Our target was Protein ApaG, from Oceanospirillales.

Target sequence: MTDTCPHPVKIDVVTEYLPHESEPNESEFVFRYTITITNESNQTIKLLSRHWIITDGENQVEHIQGDGVVGQQPSIAPGTSYTYSSGCILPTPVGSMYGSYQMQAKDGQLFNAPITPFTLAVPNIVH

Starting binder: MSRRDEEAAEVEALLQKHLAAIAERGGHYTIPIEVERSDGRVLSLELFVMSSGPKISEEQFRRALRAALELRRRARRQ

Modelled complex:
Amino acid sequence: MTDTCPHPVKIDVVTEYLPHESEPNESEFVFRYTITITNESNQTIKLLSRHWIITDGENQVEHIQGDGVVGQQPSIAPGTSYTYSSGCILPTPVGSMYGSYQMQAKDGQLFNAPITPFTLAVPNIVH
Amino acid sequence: MSRRDEEAAEVEALLQKHLAAIAERGGHYTIPIEVERSDGRVLSLELFVMSSGPKISEEQFRRALRAALELRRRARRQ
């Protein structure tokens, strides 16, 4: 309870629509997302697992859960960041993701770092 | 052998490797993508796929594999 919050971890997300890999006529919209996890605490933290909740534009919801990210359980030193990318194909031109990372502080304490909802969307204007 | 031919062959090999697993999954699955960096480290990227239909066709999966290989290509350049 009290000692799982606050563990100051900042999570920044950048998304990108990949038009050349998408096939709108087949309802396939490819997105890349890049996550930067910044440890703002004074202890090293280790990322143990992730849980994603993904919702498409027709309100279909899926969950992804597993150990680590990109095959890694990175340890993130105080004041440093860890950045990784992955991808998603949605059946709609818009959707959203949110979730959490389970983390372990150097003192052994487990806590969750929430991932605030972010949008995956095809841009309005053809470039 | 051209780069296009090499990529097509890789897509077909991955298709055969994963075909049975996809047939069992309905419409939602994850494609793991291994990326070898120049320093020899191997990262395992993921492409999560949500489909509108209850089953995944071979052609749908082939397109998803091409997208996965593009994500790998971008990760190698980054």

Everything I'll describe was computed, not measured: we judged binding from predicted structures of the complex and from how well their interfaces scored.

## Design 1

We swapped in Ser52→Thr + Gln60→Ala, and the binder ended up, by prediction, binding about as well as the baseline, which at this point was the starting design. Ser52 sat in the loop after the binder's second strand and only grazed the target's Pro91. The slightly larger threonine settled against that proline. Gln60, on the second helix, had a marginal contact with the target's Glu28, and alanine kept it. The binder's Phe48 also reached the target's Cys88. A little extra contact at Pro91 was probably worth little on its own. The baseline stayed put.

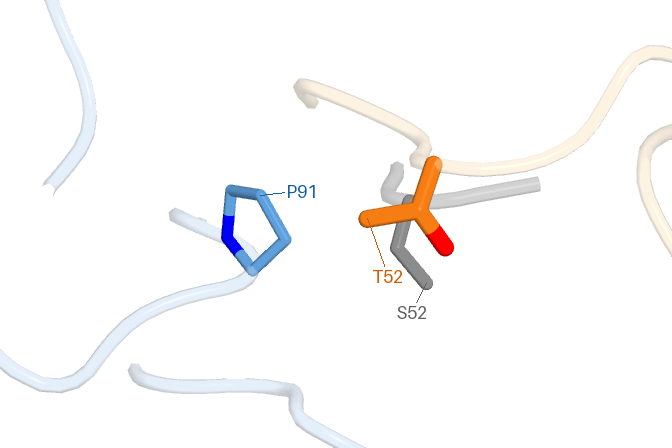
Close-up of Ser52→Thr, with the old side chain in gray, the new one in orange and the target's Pro91 in blue. Only one of the repeated predictions is pictured each time, with dashes for its possible hydrogen bonds; the text counts only contacts that most of the models share.

## Design 2

Computationally, the binder carrying Gln60→Val + Gln78→Phe bound unfavorably compared with the baseline. Position 60 was the helix site we had just visited, and valine touched the target's Glu28 as lightly as glutamine had. Gln78 was the binder's last residue, in a loose tail, where it brushed the target's Arg32. Phenylalanine did no more than that. Both mutations exchanged a polar side chain for a nonpolar one, but the contacts hardly changed, so they don't explain the predicted loss. We kept the same baseline.

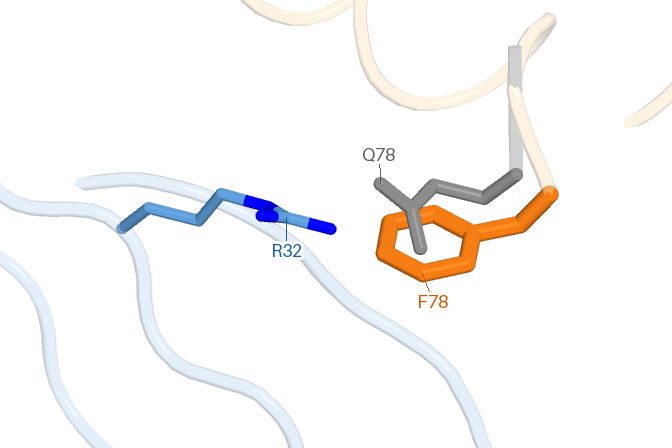
Close-up of Gln78→Phe, with the target's Arg32.

## Design 3

Next came Arg63→Gln + Arg74→Glu, and the consequence for complex formation was a large predicted loss. Both arginines sat on the second helix. Arg63 lay against the target's Glu23, Glu26 and Glu28, with a salt bridge to Glu28. Glutamine still touched Glu23 and Glu28, but without a charge. Arg74 had a salt bridge to the target's Glu16, although the target's Arg32 was uncomfortably close. Glutamate reversed that arrangement, pairing with Arg32 and giving up Glu16. Elsewhere, the binder's Phe48 shifted from the target's Glu62 toward Trp52 and Cys88. The likely problem was taking positive charge away from an acidic stretch of the target, though we can't divide the blame between the two mutations. The baseline was unchanged.

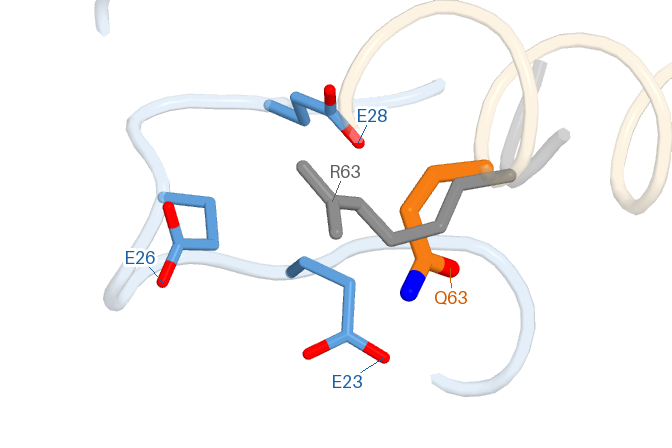
Close-up of Arg63→Gln, with the target's Glu23, Glu26 and Glu28.

## Design 4

In the mutant Arg41→His + Arg63→Lys, predicted target binding was strongly diminished. Arg41, on the second strand, had only skimmed the target's Gln72, and histidine made no lasting contact at all. Lys63 kept the positive charge, but in this model it touched only the target's Glu23, and the salt bridge to Glu28 was gone. Nearby, the binder's Leu45 came away from the target's Val70 while Ser44 moved onto it. The missing salt bridge may have contributed, but these contacts don't fully account for so large a drop. Again, nothing was carried forward.

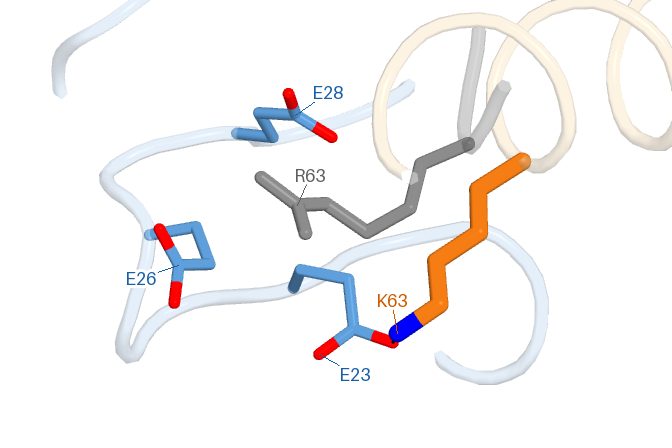
Close-up of Arg63→Lys, with the target's Glu23, Glu26 and Glu28.

## Design 5

We swapped in Arg63→His + Glu70→Asn, and the binder ended up a weaker one, according to the prediction. His63 rested against the target's Glu26 and Glu28 and hydrogen-bonded to Glu28, but it lost Glu23 and the salt bridge. Glu70, also on the second helix, had been sitting beside the target's Glu21, two negative charges together. Asparagine removed that clash of charge and still touched Glu21. Meanwhile the second strand shifted: Ser44 lost its backbone pairing with the target's Val70, and Leu43 lost contact with Gln72. Histidine, less reliably charged than arginine, was probably a poorer partner for the glutamates. The starting design remained the baseline.

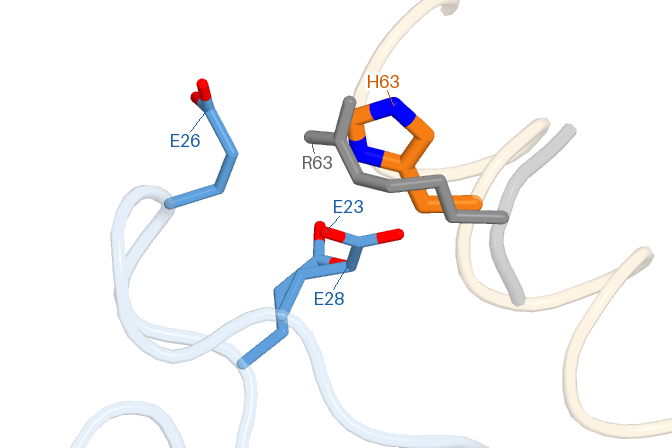
Close-up of Arg63→His, with the target's Glu23, Glu26 and Glu28.

## Design 6

Computationally, the binder carrying His28→Arg + Phe48→His bound favorably compared with the baseline. His28, on the first strand, had hydrogen-bonded to the target's Glu62, and arginine turned that contact into a salt bridge. Phe48, in the second strand, had lain against the target's Ile54, Glu62 and Ile64. His48 kept the two isoleucines, exchanged Glu62 for Cys88, and preserved the backbone hydrogen bonds to Gly87 and Ile89. Arginine's full positive charge plausibly suited Glu62, but the two mutations were never separated. Both went into the new baseline.

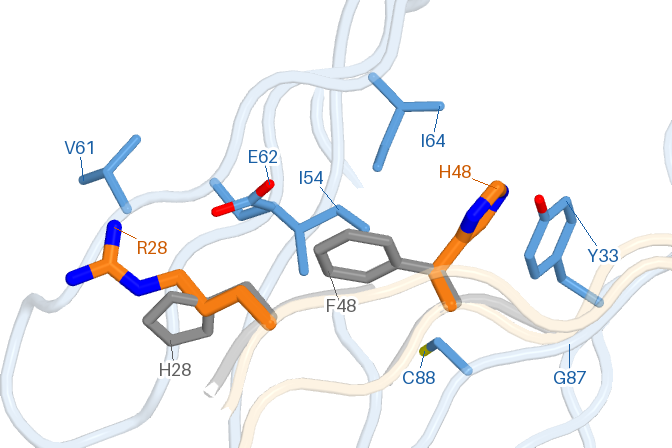
Close-up of His28→Arg and Phe48→His, with the target's Tyr33, Ile54, Val61, Glu62, Ile64, Gly87 and Cys88.

## Design 7

On top of that we placed Leu43→Gln + Ser52→Ala, and the consequence for complex formation was a predicted gain. Leu43, on the second strand, had rested against the target's Val70 and Gln72. Glutamine stayed on Val70, let go of Gln72, and hydrogen-bonded to the target's Tyr82. In the loop, Ala52 had the same faint contacts with the target's Ser27 and Pro91 as the serine before it. The visible difference was therefore at position 43, where a polar side chain probably found a better partner in the tyrosine. Both mutations were carried forward.

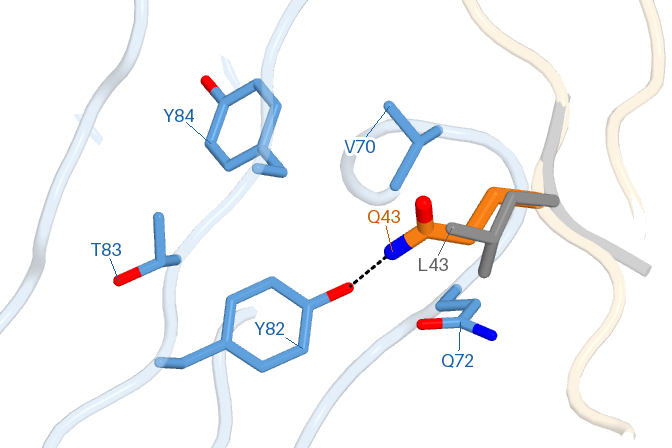
Close-up of Leu43→Gln, with the target's Val70, Gln72, Tyr82, Thr83 and Tyr84.

## Design 8

In the mutant Arg25→Ser + Ser44→Gly, predicted target binding was enhanced. Arg25 sat in the loop before the first strand and had no lasting contact with the target, and neither did serine. Ser44 had paired backbone to backbone with the target's Val70. Glycine lost that bond and only skimmed its surroundings. Its neighbors rearranged, though: the binder's Gln43 now lay against the target's Tyr82 and hydrogen-bonded to the backbone of Thr83, and Pro32 met Val70. In exchange, Leu45 left Val70. Perhaps the smaller glycine gave those neighbors room to settle. This design became the new baseline.

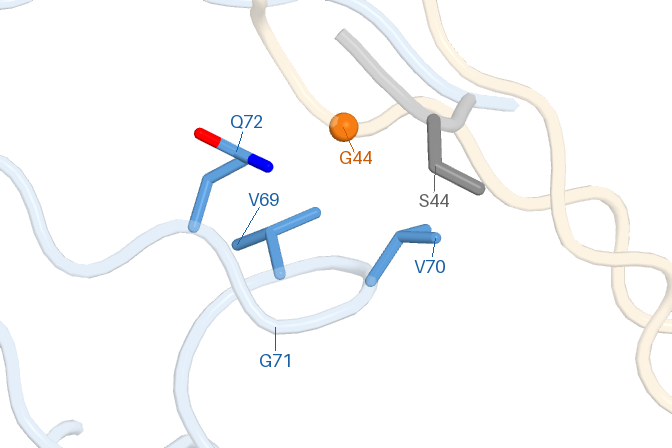
Close-up of Ser44→Gly, with the target's Val69, Val70, Gly71 and Gln72.

## Design 9

We swapped in Arg28→Tyr + Val49→Lys, and the binder ended up weaker, by prediction. Tyr28 lay against the target's Glu62 and also Ile64, where arginine had touched only Glu62. Val49, on the second strand, had barely met the target. Lysine formed a salt bridge to the target's Glu28 and rested on Ile89. So both positions gained contacts, yet Gln43 lost its hydrogen bond to Tyr82 and Leu45 lost Ser85. One plausible cost was that tyrosine had no positive charge to offer Glu62. The baseline stood.

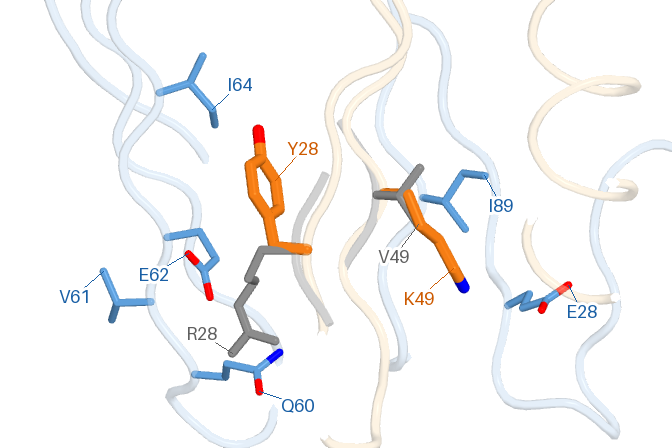
Close-up of Arg28→Tyr and Val49→Lys, with the target's Glu28, Gln60, Val61, Glu62, Ile64 and Ile89.

## Design 10

Computationally, the binder carrying Glu46→Asn + Arg74→Asn bound far less favorably than the baseline. Glu46, on the second strand, had a salt bridge to the target's Arg50, and its backbone hydrogen-bonded to Ser86 and Gly87. Asparagine kept only the Gly87 bond. On the helix, Asn74 lost the salt bridge to the target's Glu16 and merely grazed Arg32. Gln43 also lost its contacts with Tyr82 and the backbone of Thr83. Neutral asparagine could not replace either charged partner, which probably mattered, though the share of each mutation is unknown. We went back to the baseline.

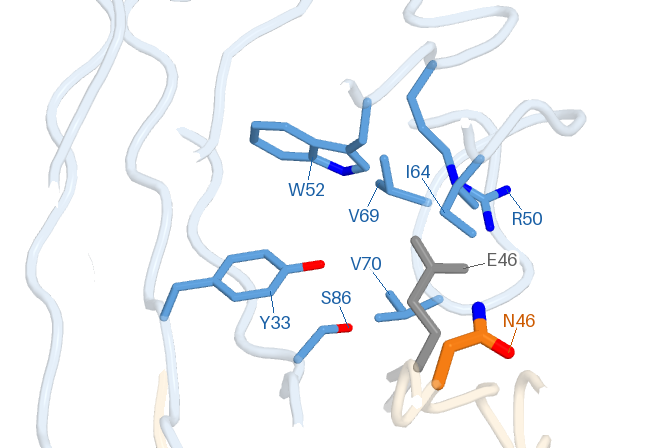
Close-up of Glu46→Asn, with the target's Tyr33, Arg50, Trp52, Ile64, Val69, Val70 and Ser86.

## Design 11

Then came Ala52→Asp + Arg74→Glu, with no real difference predicted for complex formation. Asp52 had the same slight contacts with the target's Ser27 and Pro91 as alanine. Glu74 gave up the salt bridge to the target's Glu16 and this time barely met Arg32, rather than pairing with it as in the third design. The binder's Ala67 also drifted from the target's Glu21. Losing the bridge may have been offset by no longer crowding Arg32 with another positive charge. The baseline did not move.

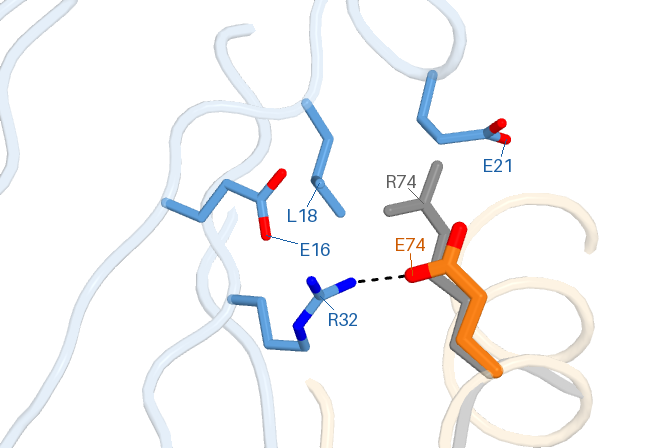
Close-up of Arg74→Glu, with the target's Glu16, Leu18, Glu21 and Arg32.

## Design 12

In the mutant Met50→Gln + Arg63→Lys, predicted target binding was preserved. Met50, toward the end of the second strand, had spread across the target's Ile54, Asp56, Gln60, Val61, Glu62 and Pro91. Glutamine kept only Glu62, plus the backbone pairing with Ile89. Lys63 behaved differently from its earlier appearance, forming salt bridges to both Glu23 and Glu28. That well-placed charge may have made up for what Met50 gave away. With no predicted advantage, the design was set aside.

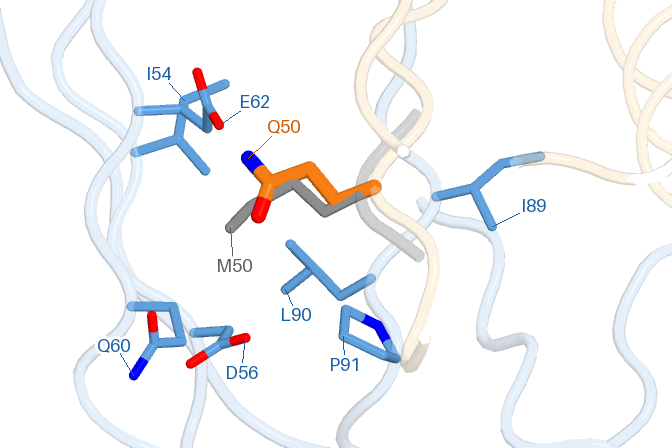
Close-up of Met50→Gln, with the target's Ile54, Asp56, Gln60, Glu62, Ile89, Leu90 and Pro91.

## Design 13

We swapped in Gly44→Asp + Leu45→Ser, and the binder was predicted to end up weaker. Asp44 filled the space glycine had left open, lying against the target's Val70 and Gln72. Leu45 had rested on the target's Ser85 and Ser86. Serine replaced that with hydrogen bonds to Ser86 and to the backbone of Ser85. The binder's Pro32 lost its contact with Val70. A charged aspartate was probably a poor neighbor for a nonpolar valine. The baseline held.

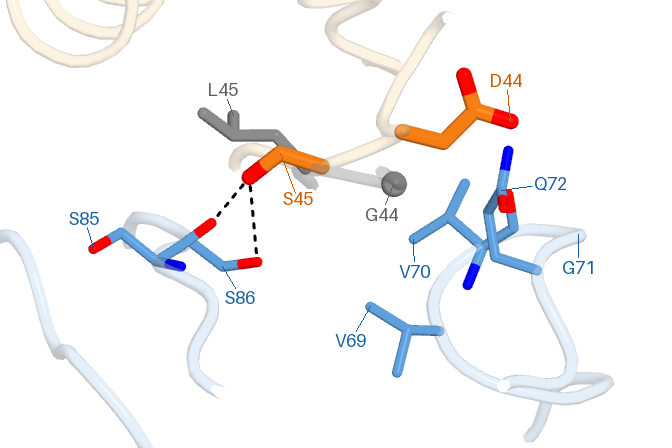
Close-up of Gly44→Asp and Leu45→Ser, with the target's Val69, Val70, Gly71, Gln72, Ser85 and Ser86.

## Design 14

Computationally, the binder carrying Glu34→Leu + Gln60→Phe bound comparably to the baseline. Glu34, on the first strand, had only brushed the target's Val70 and Gln72, and leucine lay firmly against both. Phe60, on the helix, rested on the target's Glu28 and Ile89, where glutamine had hardly touched anything. Both larger nonpolar side chains found surface to cover, yet the contacts don't show why this brought no predicted benefit. We changed nothing.

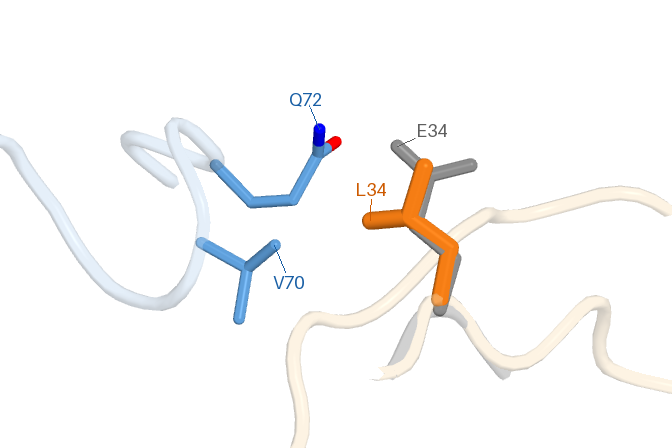
Close-up of Glu34→Leu, with the target's Val70 and Gln72.

## Design 15

For Pro32→Met + Leu47→Ala, the consequence for complex formation was a large predicted loss. Leu47, on the second strand, had covered the target's Gly87, Cys88 and Ile89. Alanine barely touched Gly87. On the first strand, Pro32 had rested on the target's Val70, and methionine found no lasting contact. Gln43 also came off Tyr82. Alanine was probably too small to fill leucine's place, though Pro32→Met may have added to the damage. The baseline was retained.

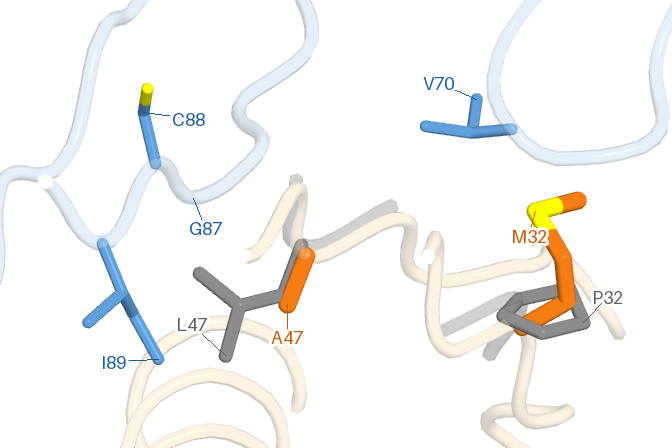
Close-up of Pro32→Met and Leu47→Ala, with the target's Val70, Gly87, Cys88 and Ile89.

## Design 16

In the mutant Gln43→Ala + Leu47→Tyr, predicted target binding was greatly diminished. Ala43 lost the hydrogen bonds to the target's Tyr82 and the backbone of Thr83, leaving faint contact with Val70 and Gln72. Tyr47 kept Gly87 and Ile89 and added Val30, but lost Cys88. Alanine has no polar group to replace glutamine's hydrogen bonds, a likely part of the cost, while tyrosine's share can't be separated. The baseline survived once more.

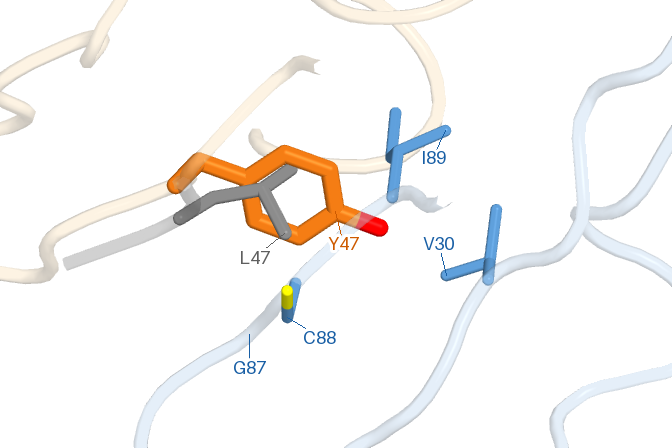
Close-up of Leu47→Tyr, with the target's Val30, Gly87, Cys88 and Ile89.

## The final design

That left the eighth design as the best overall, predicted to bind far better than the starting one. It carried Arg25→Ser, His28→Arg, Leu43→Gln, Ser44→Gly, Phe48→His and Ser52→Ala.

Final binder: MSRRDEEAAEVEALLQKHLAAIAESGGRYTIPIEVERSDGRVQGLELHVMSAGPKISEEQFRRALRAALELRRRARRQ

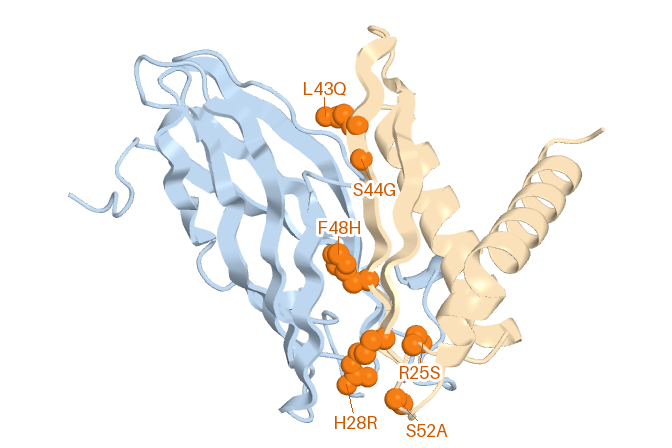
The whole final complex, with the target in pale blue, the binder in pale orange and the side chains that differ from the start as orange spheres.

## What this target wants from a binder

The predictions favor a second strand that pairs with the target's Gly87 and Ile89 through its backbone and places a suitable side chain at each position. At 43 they favor glutamine, which can reach Tyr82 and Thr83. At 44, glycine did better than aspartate, although each came with a partner mutation. At 46, glutamate faces Arg50, and the one neutral replacement accompanied a large loss. At 47, leucine looks well sized: alanine and tyrosine both appeared in much weaker designs. At 48, histidine came in with a gain. Position 50 seems more forgiving, since glutamine was tolerated alongside Lys63.

On the first strand, arginine at 28 suits Glu62, and proline at 32 is worth keeping, with some doubt.

The second helix faces acidic residues, so position 63 wants a positive charge. Arginine is the safe choice; lysine was level in one design and much worse in another. Position 74 is less clear: glutamate was harmless in one pairing but part of a heavy loss in another.

What to avoid, on these predictions, is neutralizing the charges at 46 and 63, shrinking Leu47, or assuming that more contact means better binding. Several designs gained contacts and gained nothing else.